# Editing an antibody Fv against a Streptomyces anti-sigma factor antagonist

The target was an anti-sigma factor antagonist from Streptomyces.

Target sequence: MPPPQLNVYRHDRDTRALITLAGEIDLATAPQVSKALAECLPDGIRSIDVDLTAVTFCGASGLNAFLTAFRLVTDAGMTLRLHYPSQTMARVIEITGTGFLLHPVLTGRARSHRVPVAVGGAL

Starting Fv, numbered sequentially along each chain: VH: QVQLVQSGAEVKKPGASVKVSCKASGYTFTDANIEWVRQAPRQGLEWMGEIRLLVNTARLNQKFKDRVTMTRDTSTSTVYMELSSLRSEDTAVYYCARSEKFDGPEYWGQGTLVTVSS VL: DIVMTQTPLSLSVTPGQPASISCRSSQSLLYSDGRTLLYWYLHKPGQPPQLLIYEASNRESGVPDRFSGSGSGTDFTLKISRVEAEDVGVYYCMQSYQSPHTFGGGTKVEIK

Predicted starting complex, target first:
């Protein structure tokens, strides 16, 4: 059995969940991410923060997992934000127009915040 | 009870390195992060960086990026901050502090005075 | 980097009188979940910094109720309803909204 390429950790405080990911998010490991995020819904969580500091790779299946999870949790009135993406991942998010996934840092510079149309499953 | 105990004061010459330890107790070591903050004489507080203990990964203030290393030893519940290429302006009290979930730190060590002099 | 600006730089207060400290951030500290990621610390001589107020307005456990925090967005205030001798020290605001975490320049509170 090959060793796991991704570790998923969850820490809750009140209605907030911190999901810490370490390793690579690819076709084989993206389901672990989807499962962890989806499990927050029935558990009474209102806010999900994902710590990407230790993520060394995130492919298209990983981005799709986050996009799908974002749609699910926001439809339920919850929030999901990604923190500390690698430079490569941040660039992919920028190019694909999926910046709404990231912890927002822009205030007072834009006249309005507009969430781009989600491209679920297209990747 | 949460407690952070730091190593003792250090006197160093310019160009040397210093390694300050911070031993944590009273909680599960990897459940929180450790931040490092310093205060030079007659100056305010300055954030140096943090280490995500669960995944052993640091985020550093770019001001110090090339000179600071943060490490952990889970067997002794100890975090280390090493500052290299010391300059006289690095004379300061160095604090470690515990934080959770991107929160501000709630528990602080007693501080470690590092003096850099010729 | 988020710049944190504190005023005043120092306060000299008669015991029992109120004190008010202002902190302004160069951008909003309001997070998407409704929390405001602004913290107040007291640094007393010879002691490490102490957390007084977390998330702009919540008193940390064990902090006297004469301390209160308020504000949102970019403008924040720490108030001490009646200053006591034990309140002497330097007060700092700090943001954890993004890295690097940054502190205000400090406000020294002393007794007249």
């Amino acid at each position: 059995m090959p060793p796991p390429q991704l570790n998923v950790y969850r820490h809750d405080r009140d209605t907030r969940a911190l999901i810490t990911l370490a390793g690579e998010i690819d076709l084989a490991t993206a389901p672990q991410v989807s499962k962890a995020l989806a499990e927050c819904l029935p558990d009474g969580i209102r806010s999900i923060d994902v710590d990407l500091t230790a993520v060394t790779f995130c492919g298209a299946s990983g981005l799709n997992a986050f996009l799908t999870a974002f749609r699910l949790v926001t439809d339920a009135g919850m929030t999901l934000r990604l923190h500390y993406p690698s430079q490569t991942m941040a660039r992919v998010i920028e190019i694909t127009g999926t910046g709404f996934l990231l912890h927002p840092v822009l205030t007072g510079r834009a006249r309005s915040h507009r969430v781009p149309v989600a491209v679920g499953g297209a990747l | 009870q949460v407690q952070l105990v730091q190593s003792g004061a250090e006197v160093k010459k310019p160009g040397a390195s210093v390694k300050v330890s911070c031993k944590a107790s009273g909680y599960t070591f990897t459940d929180a992060n450790i931040e490092w903050v310093r205060q030079a004489p007659r100056q305010g507080l300055e954030w140096m960086g943090e280490i995500r203990l669960l995944v052993n990964t640091a985020r550093l203030n770019q001001k110090f990026k090339d000179r600071v290393t943060m490490t952990r030893d889970t067997s002794t519940s100890t975090v280390y901050m090493e500052l290299s290429s010391l300059r006289s302006e690095d004379t300061a009290v160095y604090y470690c502090a515990r934080s959770e979930k991107f929160d501000g730190p709630e528990y602080w060590g007693q501080g470690t005075l590092v003096t850099v002099s010729s | 980097d988020i710049v944190m600006t504190q005023t005043p730089l120092s306060l000299s207060v008669t015991p029992g009188q109120p004190a008010s400290i202002s902190c302004r951030s160069s951008q909003s500290l309001l997070y998407s979940d409704g929390r405001t990621l602004l913290y107040w610390y007291l640094h007393k001589p010879g002691q490490p910094p102490q957390l007084l107020i977390y998330e702009a307005s919540n008193r940390e456990s064990g902090v006297p109720d004469r301390f209160s925090g308020s504000g949102s967005g970019t403008d924040f205030t720490l108030k001490i309803s009646r200053v006591e001798a034990e309140d002497v020290g330097v007060y700092y605001c700090m943001q954890s909204y993004q890295s690097p975490h940054t502190f205000g320049g400090g406000t020294k509170v002393e007794i007249k």

Every structure here was computed, and every binding outcome was inferred from those models rather than measured.

## Step 1: light-chain Ser99→Gln

Light-chain Ser99, in CDR-L3, only grazed target Tyr84. With glutamine, the design ranked worse than the start, which remained the running best. The variant could not be placed reliably on the target, so its contacts offered no explanation.

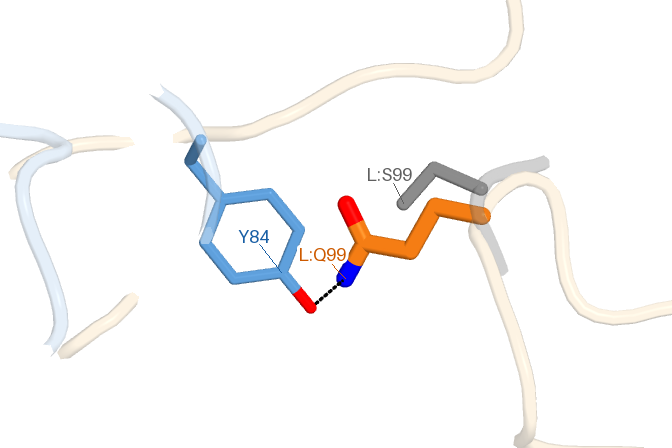
Light-chain Ser99→Gln beside target Tyr84, with the old side chain gray, the new one orange and the target blue. These views use one predicted model apiece and draw its polar contacts as dashes; the text counts only contacts that most of the models share.

## Step 2: heavy-chain Val55→Tyr

Heavy-chain Val55, in CDR-H2, rested against target Thr20 and Ala54. Tyrosine sharply decreased predicted affinity and was not kept. No dependable binding geometry emerged, but the aromatic ring may have been too large for the space beside these small residues.

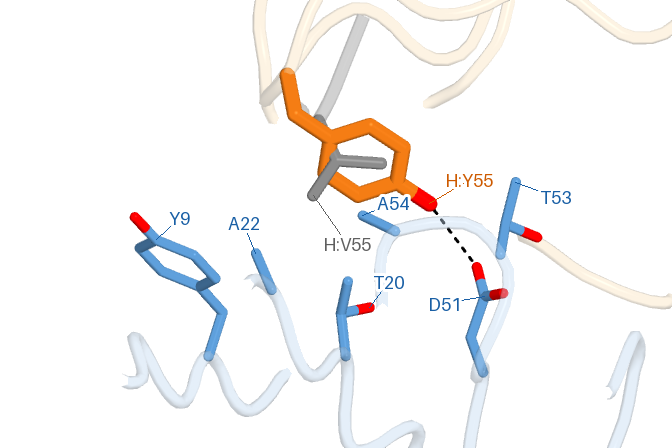
Heavy-chain Val55→Tyr among target Tyr9, Thr20, Ala22 and Ala54.

## Step 3: light-chain Ser28→His

Light-chain Ser28, in CDR-L1, had no consistent contact with the target. The histidine variant was a poorer predicted binder than the start. Its placement was uncertain, leaving the cause unclear.

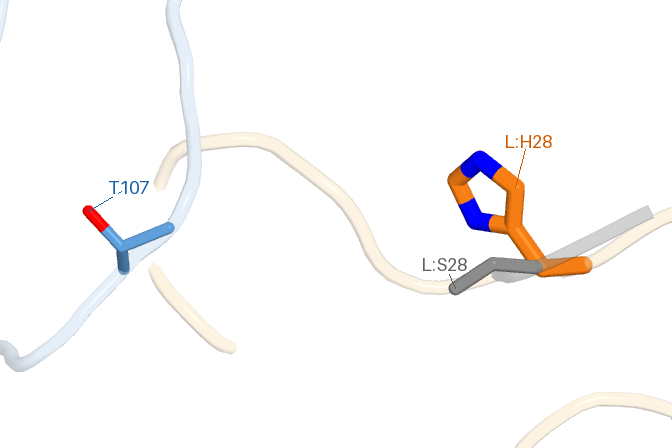
Light-chain Ser28→His shown with target Thr107.

## Step 4: heavy-chain Phe102→Val

Heavy-chain Phe102, in CDR-H3, lay against target Leu18, Asp49, His83 and Tyr84. Valine ranked far worse, so phenylalanine stayed. The modelled complex was unreliable, though a short branched side chain probably could not span the surface that the ring had covered.

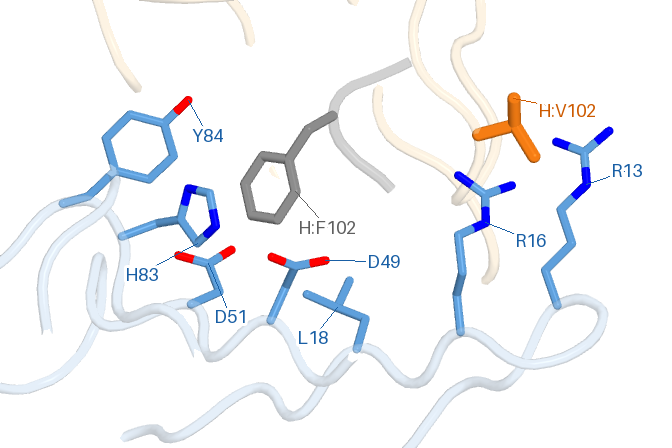
Heavy-chain Phe102→Val laid onto the earlier design's pose, with target Leu18, Asp49, His83 and Tyr84.

## Step 5: light-chain Ser28→Val

Light-chain Ser28, which lacked a steady target partner, was exchanged for hydrophobic valine. The result was inferior to the start by the score. There was no trustworthy pose from which to read a reason.

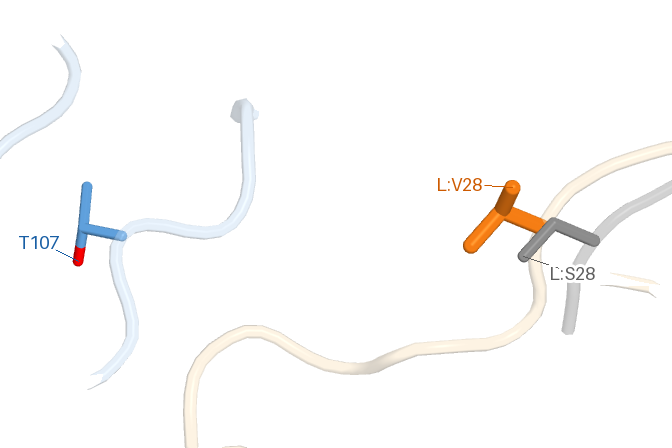
Light-chain Ser28→Val shown with target Thr107.

## Step 6: light-chain Tyr97→Phe

Light-chain Tyr97, in CDR-L3, leaned on target His103 and shared a backbone hydrogen bond with it. Phenylalanine was predicted to destabilize the complex greatly, and tyrosine was retained. The new contacts could not be established. Since the edit removed only the hydroxyl, that group presumably mattered, either at the interface or in shaping the loop.

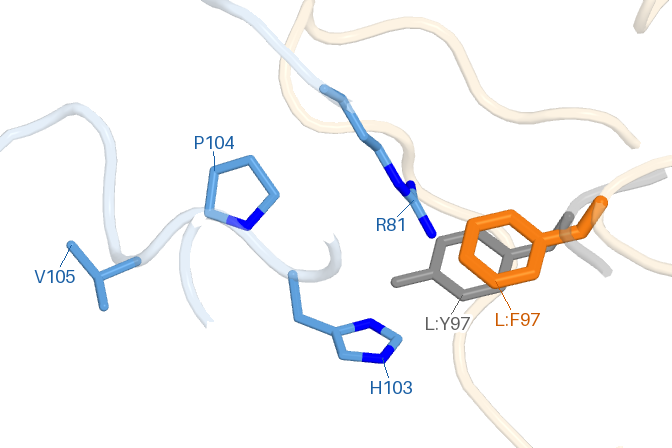
Light-chain Tyr97→Phe with target Arg81, His103 and Pro104.

## Step 7: light-chain Ser28→Gln

Glutamine put a longer polar side chain in place of light-chain Ser28, which had no lasting target contact. Predicted affinity decreased steeply, and the start remained the running best. The binding geometry was again unresolved. Histidine, valine and glutamine had all lost ground, suggesting that the loop's conformation depended on a small residue here.

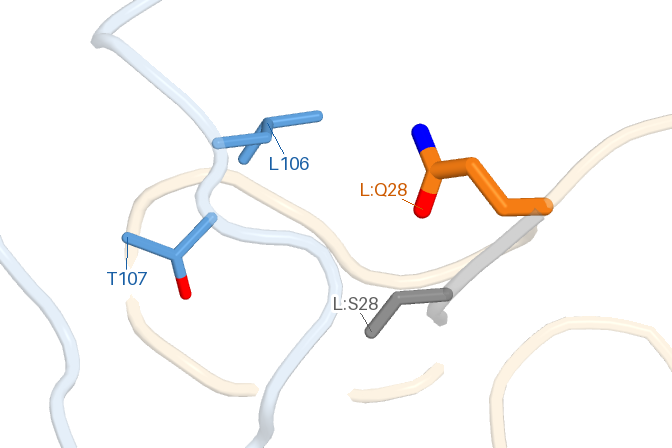
Light-chain Ser28→Gln with target Leu106 and Thr107.

## Step 8: heavy-chain Asp103→Trp

Heavy-chain Asp103, in CDR-H3, formed salt bridges with target Arg13 and Arg16. Tryptophan made a much poorer predicted binder and was dropped. No convincing pose was found, but a bulky neutral ring cannot form salt bridges, and the missing charge was a likely cause.

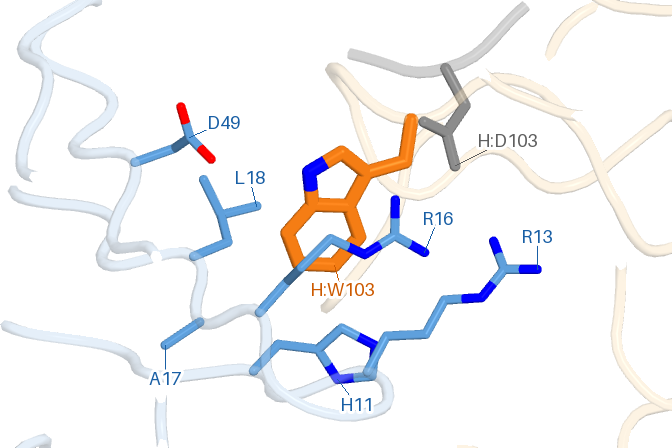
Heavy-chain Asp103→Trp with target Arg13, Arg16 and Leu18.

## Step 9: heavy-chain Leu54→Ile

Heavy-chain Leu54, in CDR-H2, packed against target Tyr9 and Thr20. The isoleucine variant ranked better and became the running best. Isoleucine kept both partners, while the pose shifted and heavy-chain Asp31 came to rest on target His11. Branching closer to the backbone may have let the same hydrophobic bulk seat the antibody more favorably.

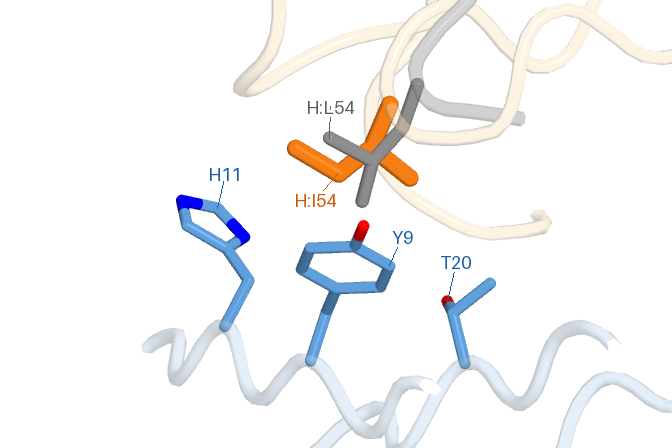
Heavy-chain Leu54→Ile with target Tyr9, His11 and Thr20.

## Step 10: light-chain Ser99→Gln

In the running best, light-chain Ser99 touched target Tyr84 and hydrogen-bonded to it. Glutamine increased predicted affinity and was carried forward with heavy-chain Ile54.

The new side chain lay against target Tyr84 without the hydrogen bond. As the pose moved, heavy-chain Glu106 gained a salt bridge to target Arg13, and heavy-chain Phe102 lost contact with target Asp51. The same edit had ranked worse in step 1, so its value depended on heavy-chain Ile54, perhaps because the repositioned antibody had room for a longer side chain.

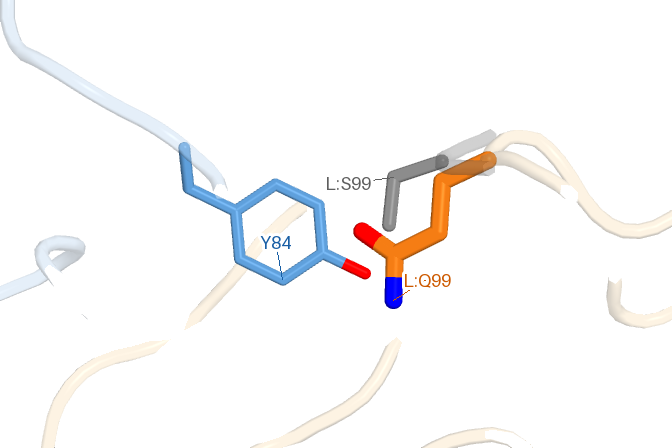
Light-chain Ser99→Gln beside target Tyr84.

## Step 11: heavy-chain Lys101→Arg

Heavy-chain Lys101, in CDR-H3, lay against target Leu18. Arginine ranked about the same, so lysine stayed. Arginine touched target Arg13 and Leu18 and hydrogen-bonded to the backbone of target His11 and Arg16. Those gains may have been offset: its positive charge sat near target Arg16, while target Arg13 lost its packing with heavy-chain Glu100 and its salt bridge with heavy-chain Glu106.

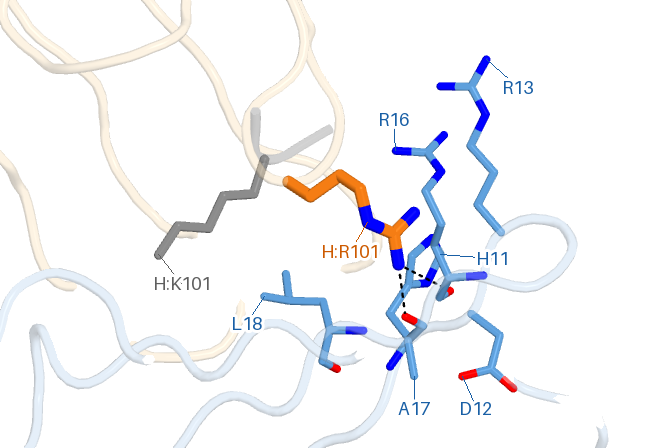
Heavy-chain Lys101→Arg with target His11, Arg13, Arg16 and Leu18, the old binder laid onto the new pose.

## Step 12: heavy-chain Arg52→Ile

Heavy-chain Arg52, in CDR-H2, pressed against target Asp51 and formed a salt bridge with it. Isoleucine was predicted to stabilize the complex and joined the running best. It packed against target Thr53 in a shifted pose, where heavy-chain Arg59 took over the salt bridge to target Asp51 and hydrogen-bonded to target Thr53. The design probably benefited because it added packing while a neighboring arginine preserved the charge pairing.

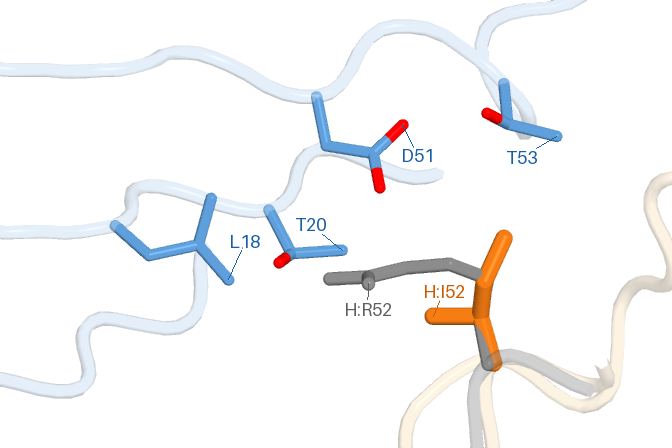
Heavy-chain Arg52→Ile with target Leu18, Thr20, Asp51 and Thr53.

## Step 13: heavy-chain Asp103→Glu

Heavy-chain Asp103 still paired with target Arg13 and Arg16. Glutamate left predicted affinity essentially unchanged and was not adopted. It preserved the salt bridges and added packing against target Arg13. Set beside the tryptophan result, this suggested that negative charge mattered more than exact length.

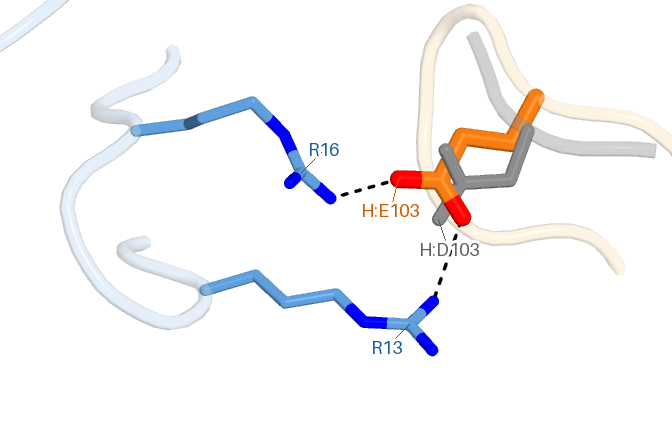
Heavy-chain Asp103→Glu with target Arg13 and Arg16.

## Step 14: heavy-chain Val55→Ile

Heavy-chain Val55 now contacted target Tyr9, Thr20, Ala22 and Ala54. Isoleucine was roughly level by the score, and the running best kept valine. The larger side chain held the same partners except target Ala22. Elsewhere, light-chain Gln27 reached target Leu106, but heavy-chain Arg59 lost its bonds to target Asp51 and Thr53. These changes may have canceled out.

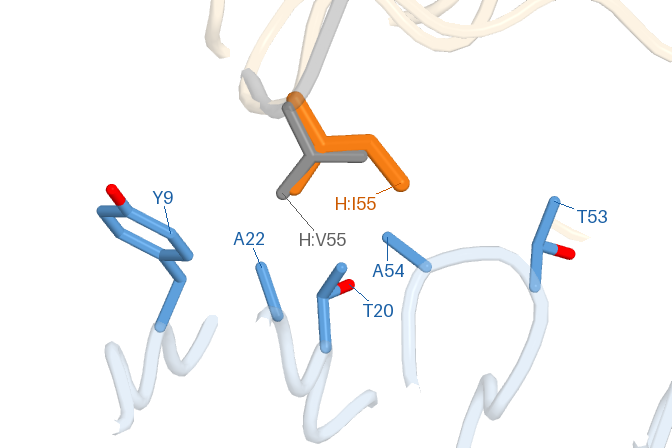
Heavy-chain Val55→Ile among target Tyr9, Thr20, Ala22 and Ala54.

## Heavy-chain Arg52→Ile + heavy-chain Leu54→Ile + light-chain Ser99→Gln

The best design overall, from step 12, carried these edits and ranked far better than the start.

Final sequence: VH: QVQLVQSGAEVKKPGASVKVSCKASGYTFTDANIEWVRQAPRQGLEWMGEIILIVNTARLNQKFKDRVTMTRDTSTSTVYMELSSLRSEDTAVYYCARSEKFDGPEYWGQGTLVTVSS VL: DIVMTQTPLSLSVTPGQPASISCRSSQSLLYSDGRTLLYWYLHKPGQPPQLLIYEASNRESGVPDRFSGSGSGTDFTLKISRVEAEDVGVYYCMQSYQQPHTFGGGTKVEIK

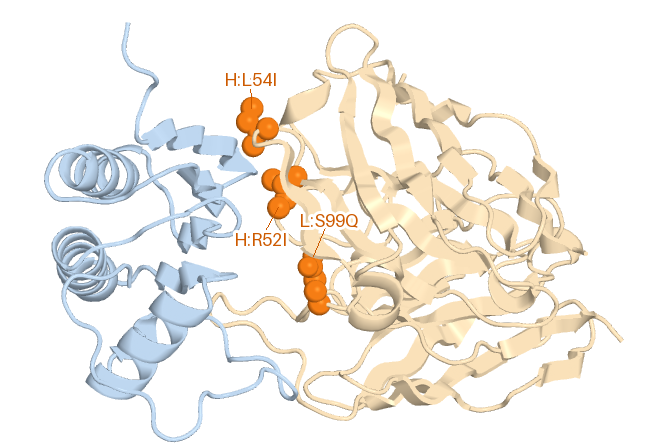
The whole final complex, with the target pale blue, the binder pale orange and the side chains that differ from the start as orange spheres.

## What this target wanted from a binder

The predictions favored branched hydrophobic side chains in CDR-H2: isoleucine at heavy-chain positions 52 and 54, and valine or isoleucine at 55. Together these covered target Tyr9, Thr20, Thr53 and Ala54, with heavy-chain Arg59 supplying a positive charge for target Asp51. In CDR-H3, the models preferred an aromatic ring at heavy-chain 102, across target Leu18, Asp49, His83 and Tyr84, and either acidic residue at heavy-chain 103, facing target Arg13 and Arg16.

They also favored light-chain Tyr97 against target His103 and, once heavy-chain Ile54 was present, light-chain Gln99 against target Tyr84. Light-chain Tyr31 hydrogen-bonded to target Asp49 and His83, although no edit tested its importance.

The predictions argued against a bulky ring at heavy-chain 55 or 103, shrinking heavy-chain Phe102, removing the hydroxyl of light-chain Tyr97, and enlarging light-chain Ser28, even though that serine had no steady hold on the target.